User: The target is a DUF4248 domain-containing protein from Bacteroides, possibly a single domain of it: MKEVNFDWLLQGCHPLSEVAQAYFPCMHNSSAVRSFRKHVKEIVDLYAGLLEVGYTDQITILTPLQIAVLIRHLGLPNQARREMEQ

The starting binder is an antibody Fv: VH: EVQLVQSGAEVKKPGESLKISCKGSGYDFTIAIIGWVRQMPGKGLEWMGDILFLGSLTTYSEKFKVQVTISADKSISTAYLQWSSLKASDTAMYYCAREVNSDPLPGGWRMAYWGQGTLVTVSS VL: DIVMTQTPLSLSVTPGQPASISCRSSQSLLHVNGNNVLHWYLQKPGQSPQLLIYKASNRASGVPDRFSGSGSGTDFTLKISRVEAEDVGVYYCSQSLSTPWTFGQGTKVEIK

This is the structural model for those sequences.
């Protein structure tokens, strides 16, 4: 079966829509982005951490540091699979 | 398999600096999170903080934030706990632990793998 | 900070008998993902802590089925259906819903 790989998250800046689709897959990018912004705000420690490193509700590109904060709080989108395979 | 091997016991005097280590082995430490836990003699467990190797992103318990520095060298899969000036009250056992999460929407971090501990004794 | 309170702090058990440890949190441990972010650790004499139960009710790998966890929200329980000599040590509940992550005071389990 197809293996899902999210190692691209580990380097570089990425469009927010691309990152949102990774964590909250939807048919349309706008739905993924809405879901992403909603869930980020619901996780208080995550939202606070993102704000400290330049996140705003208006940004459309996530920096490597913002992505590191996401990974700190959410892990990789398929992290459960990776932990079990170790 | 995931293993965490800590540096050996330390005997120090107040005012001295100290850096203890926690070396991990296994696969894929790029997104590993290593936490530090203090256990004072005869007492319970206290989470001090942790570090995500990616970006060296640290989170501290406010209690320990100004007392210690947590750092990492991802090229050797090693996390560090460091004091610039030890106090007698820093006498304790210090554990490192790998924090893991296995949920589709993360929010269940737990300390699944523990180092053997490093005993730090600070006395004059 | 979320305060974790364990009762009892000490428990003396005849071998083969059940044991029960309670853990209460100062606020709900229910995450938006539907899980209770409450874990149990055992520290056997002279050893590092080891994970027993995660997310209230899931046994960690290699943990015997005589250990079970239950509860939700603010009240949680660890049960040992038949205490064995190897079960002695200090049991800690812990939350990782919000930093700083916190532990209960510990419950020392001994064989009488």
């Amino acid at each position: 079966m197809k293996e899902v790989n999210f190692d691209w998250l580990l380097q570089g800046c990425h469009p927010l829509s691309e990152v949102a689709q990774a964590y909250f897959p939807c048919m349309h990018n706008s739905s993924a982005v809405r879901s992403f912004r909603k869930h980020v705000k619901e996780i208080v420690d995550l939202y606070a951490g993102l704000l400290e490193v330049g996140y705003t509700d208006q940004i459309t590109i996530l920096t490597p540091l913002q992505i590191a904060v996401l990974i700190r709080h959410l892990g990789l989108p398929n992290q459960a699979r990776r932990e079990m395979e170790q | 398999e995931v293993q965490l091997v800590q540096s050996g016991a330390e005997v120090k005097k107040p005012g001295e600096s100290l850096k203890i280590s926690c070396k991990g082995s296994g696969y894929d430490f790029t997104i590993a999170i290593i936490g530090w836990v203090r256990q004072m003699p005869g007492k319970g467990l206290e989470w001090m903080g942790d570090i995500l190797f990616l970006g060296s992103l640290t989170t501290y318990s406010e209690k320990f934030k100004v007392q210690v520095t947590i750092s990492a060298d991802k090229s050797i899969s090693t996390a560090y706990l460091q004091w610039s000036s030890l106090k007698a009250s820093d006498t304790a056992m210090y554990y490192c632990a790998r924090e893991v999460n296995s949920d589709p929407l993360p929010g269940g971090w737990r300390m699944a793998y523990w180092g053997q501990g490093t005993l730090v004794t600070v006395s004059s | 900070d979320i305060v974790m309170t364990q009762t009892p702090l000490s428990l003396s058990v005849t071998p083969g008998q059940p044991a029960s440890i309670s853990c209460r949190s100062s606020q709900s441990l229910l995450h938006v993902n539907g899980n209770n972010v409450l874990h149990w650790y055992l520290q056997k004499p002279g050893q590092s802590p080891q994970l027993l139960i995660y997310k209230a009710s899931n046994r960690a790998s290699g943990v015997p089925d005589r250990f079970s966890g239950s509860g939700s929200g603010t009240d949680f329980t660890l049960k040992i259906s038949r205490v064995e000599a190897e079960d002695v040590g200090v049991y800690y509940c812990s939350q990782s819903l919000s930093t700083p992550w916190t532990f209960g005071q510990g419950t020392k389990v001994e064989i009488k």

Where does it sit on the target?

Advisor: Mainly on the helix carrying A68, V69, I71 and R72. Target residues have no prefix, H: and L: mark the antibody's heavy and light chains, and numbering is sequential along each chain. Every structure here is a prediction, and the binding outcomes are inferred from those structures without any measurement.

H:D50 forms a salt bridge with R72, while H:I33, H:L52, H:L54 and H:L57 lie along the helix. H:I31 rests against I71, L76 and Q79. In CDR-H3, H:R98 pairs with E83, H:L105 meets F24 and H:P106 meets L74. L:T99 makes a backbone hydrogen bond to D45.

User: With that as the template, what does H:I33L do in CDR-H1?

Advisor: The substitution is predicted to be tolerated. Leucine lies against R72 just as isoleucine does, so either shape seems to suit the arginine's hydrocarbon stem. With nothing gained, the template keeps H:I33.

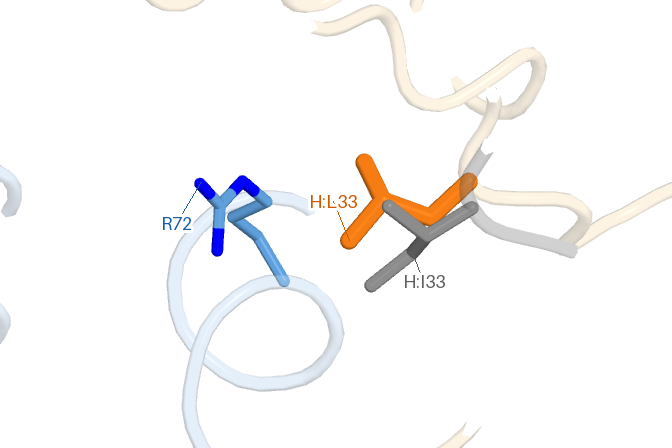
H:I33L beside R72, with the old side chain in gray, the new one in orange and the target in blue. Only one of the repeated predictions is pictured each time, with dashes for its possible hydrogen bonds; only those that persist from model to model count as bonds in the text.

User: What about L:S98W in CDR-L3?

Advisor: This design is expected to be a weaker binder, so the serine stays. It only grazes D45, and the tryptophan replacing it cannot be placed reliably. The large ring may be hard to accommodate, but the contacts give no firm explanation.

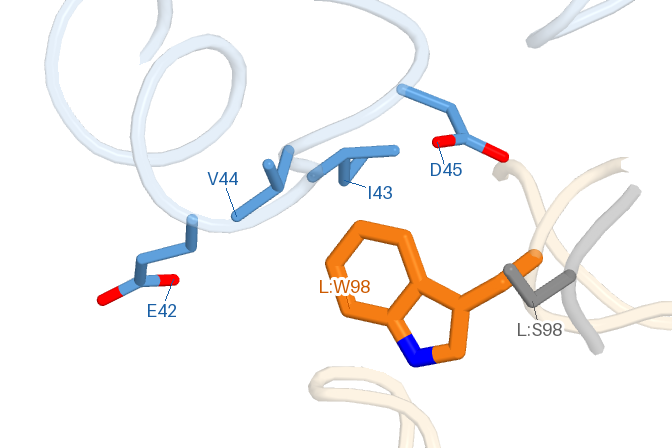
L:S98W with target residues E42, I43, V44 and D45.

User: How does H:P106G in CDR-H3 fare?

Advisor: It is predicted to be highly advantageous. Proline presses against L74, whereas glycine only skims H73 and L74. The new contacts arise elsewhere: H:L105 now reaches H39 and L74, and H:L57 adds A68. Removing the rigid proline ring probably lets the loop seat its neighboring leucine more fully. This design becomes the template.

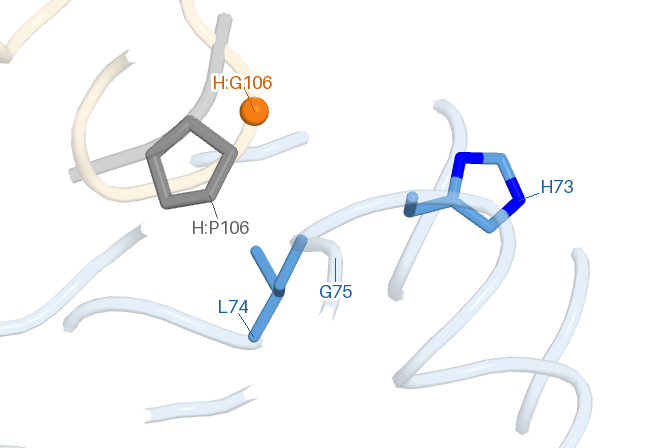
H:P106G with target residues H73, L74 and G75.

User: And H:I31T in CDR-H1?

Advisor: Predicted binding is about the same, and the template stands. The isoleucine currently nestles among L10, I71 and L76, while the smaller, more polar threonine just brushes L10 and L76. H:L54 also loses A68, and H:L105 loses L74. These contacts appear to be dispensable.

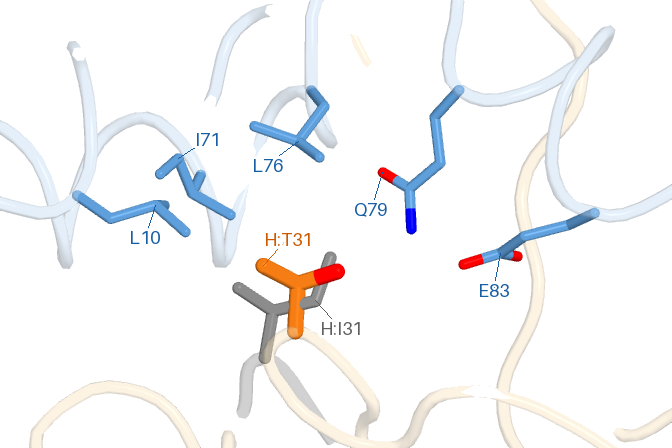
H:I31T with target residues L10, I71, L76, Q79 and E83.

User: What happens with H:E99Y/L:V32I, in CDR-H3 and CDR-L1?

Advisor: A stronger binder is expected, and both substitutions enter the template. At H:99, tyrosine has the same marginal contact with R72 as glutamate. At L:32, valine hardly reaches E42, but the larger isoleucine settles against H39 and I43. Meanwhile H:L105 gives up L74. The benefit could come from the added nonpolar contact, from replacing the glutamate, or from both, since neither substitution is tested alone.

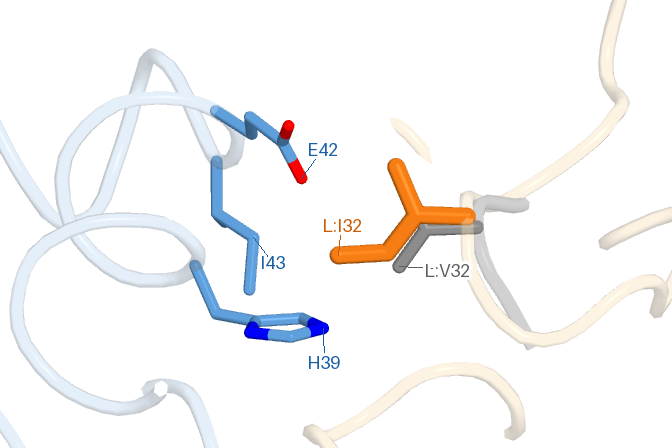
L:V32I with target residues H39, E42 and I43.

User: What does L:P100R do in CDR-L3?

Advisor: It is predicted to be neutral. Proline has no consistent contact with the target. Arginine comes just within reach of D45, and L:S98 gains a hydrogen bond to that aspartate. Despite the opposite charges, no salt bridge appears. The template keeps its proline.

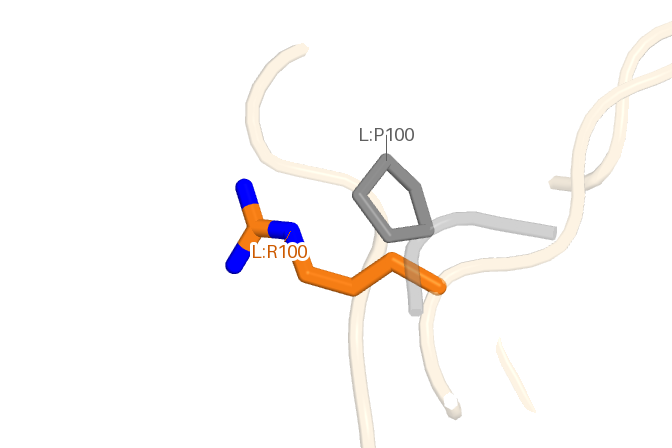
L:P100R, with no target residue near enough to be drawn.

User: How about H:L54N in CDR-H2?

Advisor: Little change in binding is expected, so H:L54 is retained. Leucine lies against L10 and A68, whereas the polar asparagine keeps only a glancing contact with L10. H:I31 also comes away from I71. This suggests that close hydrophobic contact at H:54 is not essential.

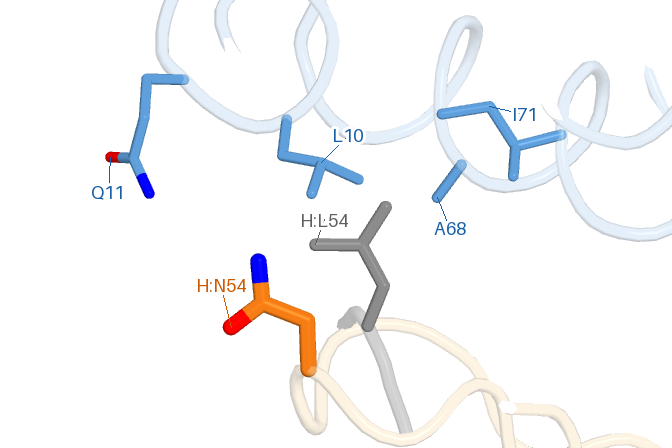
H:L54N with target residues L10, Q11, A68 and I71.

User: And H:L57F, in the same loop?

Advisor: That substitution is predicted to be damaging. Leucine spans A68, V69 and R72, while phenylalanine holds V69 and R72 but loses A68. A flat, rigid ring probably follows this face of the helix less closely than a branched aliphatic side chain does. The leucine stays.

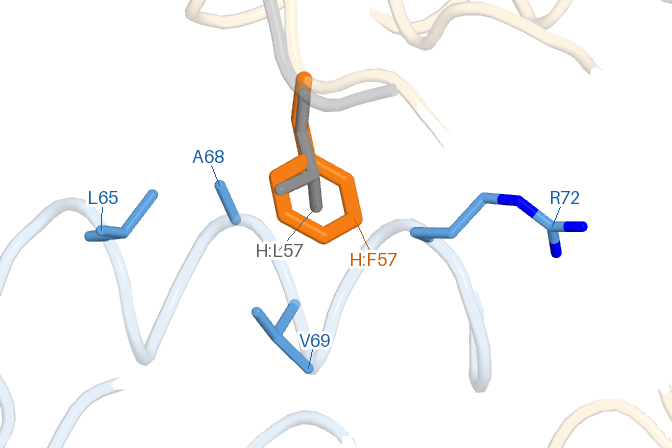
H:L57F with target residues L65, A68, V69 and R72.

User: What comes of combining H:I31S/H:L54F?

Advisor: The pair is predicted to be tolerated. Of the isoleucine's partners L10, I71 and L76, serine keeps only L76. Phenylalanine retains the leucine's L10 and A68 and extends to I67 and I71, while H:T30 picks up L10. The ring may cover what the serine vacates, or both positions may simply be permissive. Neither substitution is carried forward.

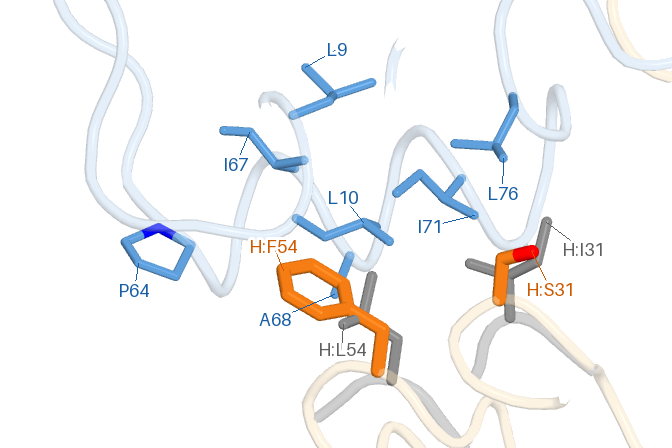
H:I31S/H:L54F with target residues including L10, I67, A68, I71 and L76.

User: What about H:G55E in CDR-H2?

Advisor: This design is expected to be a stronger binder and becomes the template. Glycine has no lasting contact with the target, whereas glutamate lies across P64, L65 and A68. No salt bridge is involved, so the likely benefit is that its methylene groups cover nonpolar surface at the start of the helix. The gain comes even though H:L105 and L:I32 both lose H39.

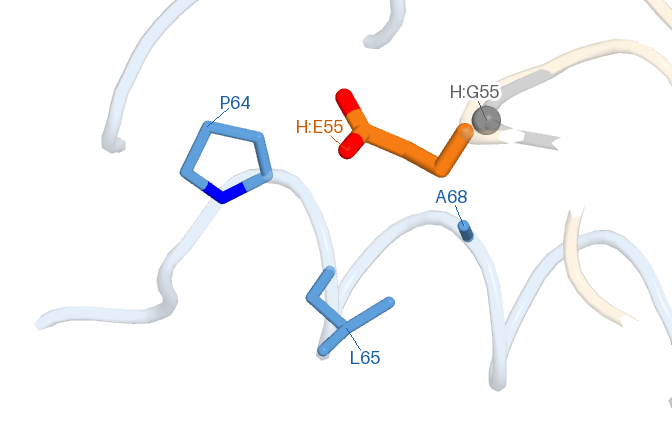
H:G55E with target residues P64, L65 and A68.

User: How does H:D50W, also in CDR-H2, fare?

Advisor: It is predicted to be severely damaging. The aspartate's salt bridge with R72 gives way to a tryptophan resting against the arginine. R72 gains hydrogen bonds with H:T59 and the backbone of H:T58, while H:E55 loses P64. Those neutral partners apparently cannot replace a negative charge, although the ring's bulk may also contribute. The template keeps H:D50.

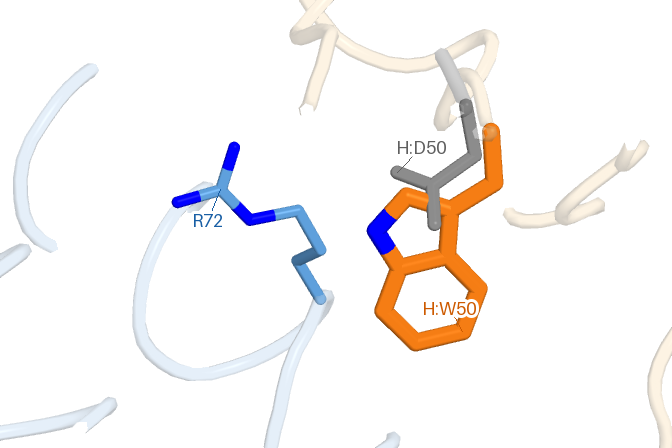
H:D50W with target residue R72.

User: What does H:P104S do in CDR-H3?

Advisor: Binding is expected to stay much as it is, and the template is unchanged. Neither proline nor serine engages the target consistently, so relaxing the backbone at this point in the loop seems to offer little.

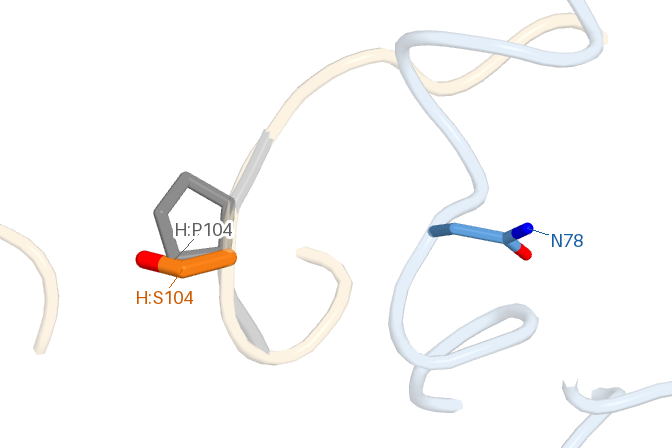
H:P104S with target residue N78.

User: And H:V100Y, in the same loop?

Advisor: The prediction is that it is tolerated. Valine makes no regular contact, and even the much longer tyrosine only grazes R81. There seems to be room for a ring but little for it to lie against. The valine remains.

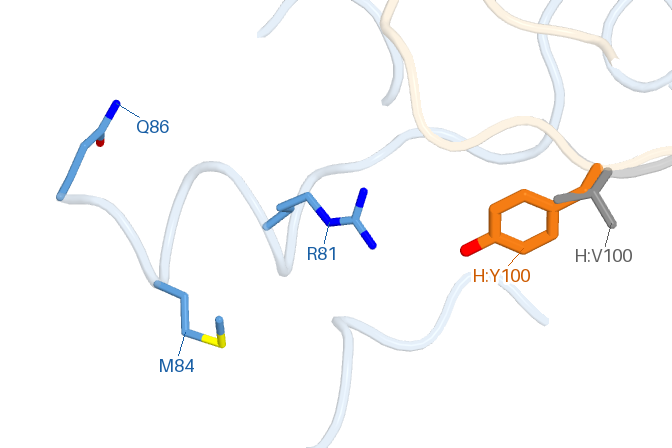
H:V100Y with target residues R81, M84 and Q86.

User: Back in CDR-H1, what about H:I31V?

Advisor: No real difference in binding is predicted, so H:I31 stays. Valine, one carbon smaller, holds on to L10 and I71 but lets go of L76. Together with the threonine and serine designs, this suggests that the position does not demand an exact fit.

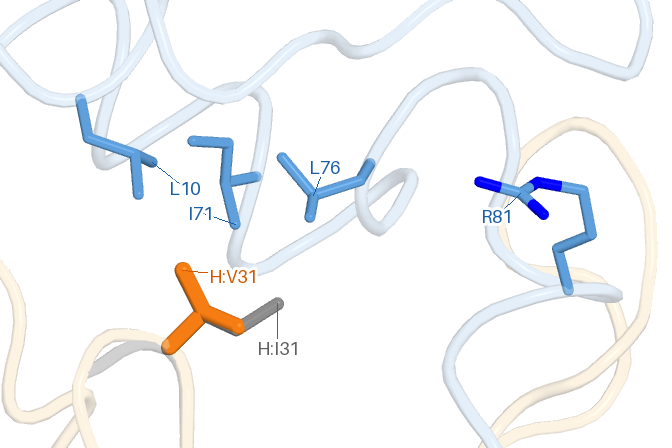
H:I31V with target residues L10, I71, L76 and R81.

User: What happens with H:P104H/L:W101Y, in CDR-H3 and CDR-L3?

Advisor: This design is expected to bind about as well as the template, and it is not adopted. Histidine, like proline, finds no stable partner at H:104. At L:101, the tryptophan's faint contact with R72 becomes a hydrogen bond from tyrosine. H:W109 moves its hydrogen bond from the backbone of H73 to that of R72 and also leans on that arginine, while L:I32 shifts from I43 to E42. The gains and losses may roughly cancel.

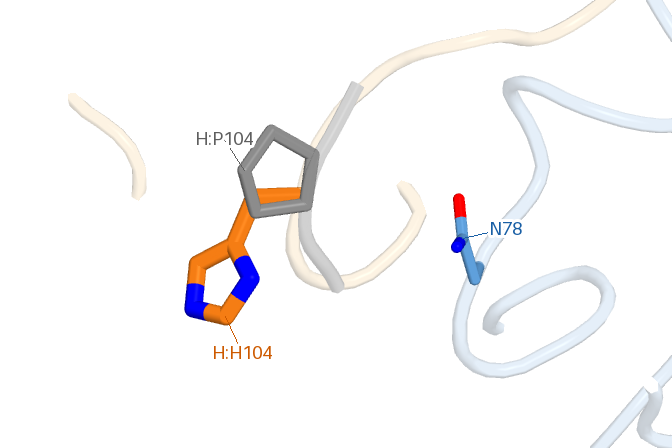
H:P104H with target residue N78.

User: How about H:S102V in CDR-H3?

Advisor: It is predicted to be neutral, leaving the template as it is. Serine lightly touches E83, while valine sits against A80. That small nonpolar contact, away from the main helix, apparently adds too little to matter.

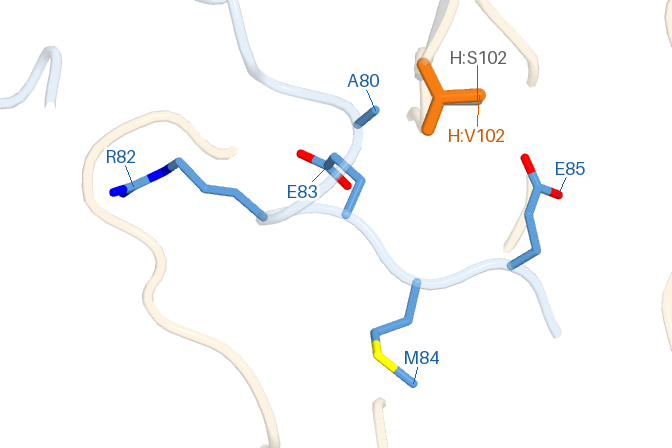
H:S102V with target residues A80, R82, E83, M84 and E85.

User: Which design is best overall?

Advisor: The one carrying H:G55E/H:E99Y/H:P106G/L:V32I, which is expected to be a far stronger binder than the start and has a confidently modelled interface.

Its sequence is: VH: EVQLVQSGAEVKKPGESLKISCKGSGYDFTIAIIGWVRQMPGKGLEWMGDILFLESLTTYSEKFKVQVTISADKSISTAYLQWSSLKASDTAMYYCARYVNSDPLGGGWRMAYWGQGTLVTVSS VL: DIVMTQTPLSLSVTPGQPASISCRSSQSLLHINGNNVLHWYLQKPGQSPQLLIYKASNRASGVPDRFSGSGSGTDFTLKISRVEAEDVGVYYCSQSLSTPWTFGQGTKVEIK

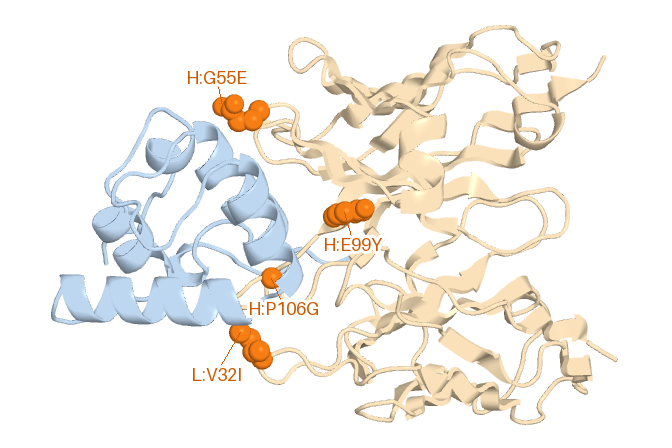
The whole final complex, with the target in pale blue, the binder in pale orange and the side chains that differ from the start as orange spheres.

User: What does this target want from a binder?

Advisor: The predictions favor a negative charge facing R72, with close aliphatic packing along its helix. H:D50 supplies the charge, H:I33 and H:L52 lie against the arginine, and leucine at H:57 spans A68, V69 and R72. They also favor a side chain at H:55 that reaches P64 and L65, as glutamate does.

Around that core, H:L105 meets F24, H:W109 hydrogen bonds to the backbone of H73, and L:T99 hydrogen bonds to D45. Glycine is strongly preferred to proline at H:106, probably for its flexibility. Tyrosine at H:99 and isoleucine at L:32, which rests on I43, are favored as a pair.

H:31 and H:54 touch the target but accept varied side chains, and the substitutions tried at H:100, H:102, H:104 and L:100 make little predicted difference. The predictions argue against large aromatic rings at H:57 and L:98, and most of all against trading the aspartate at H:50 for a bulky, uncharged residue.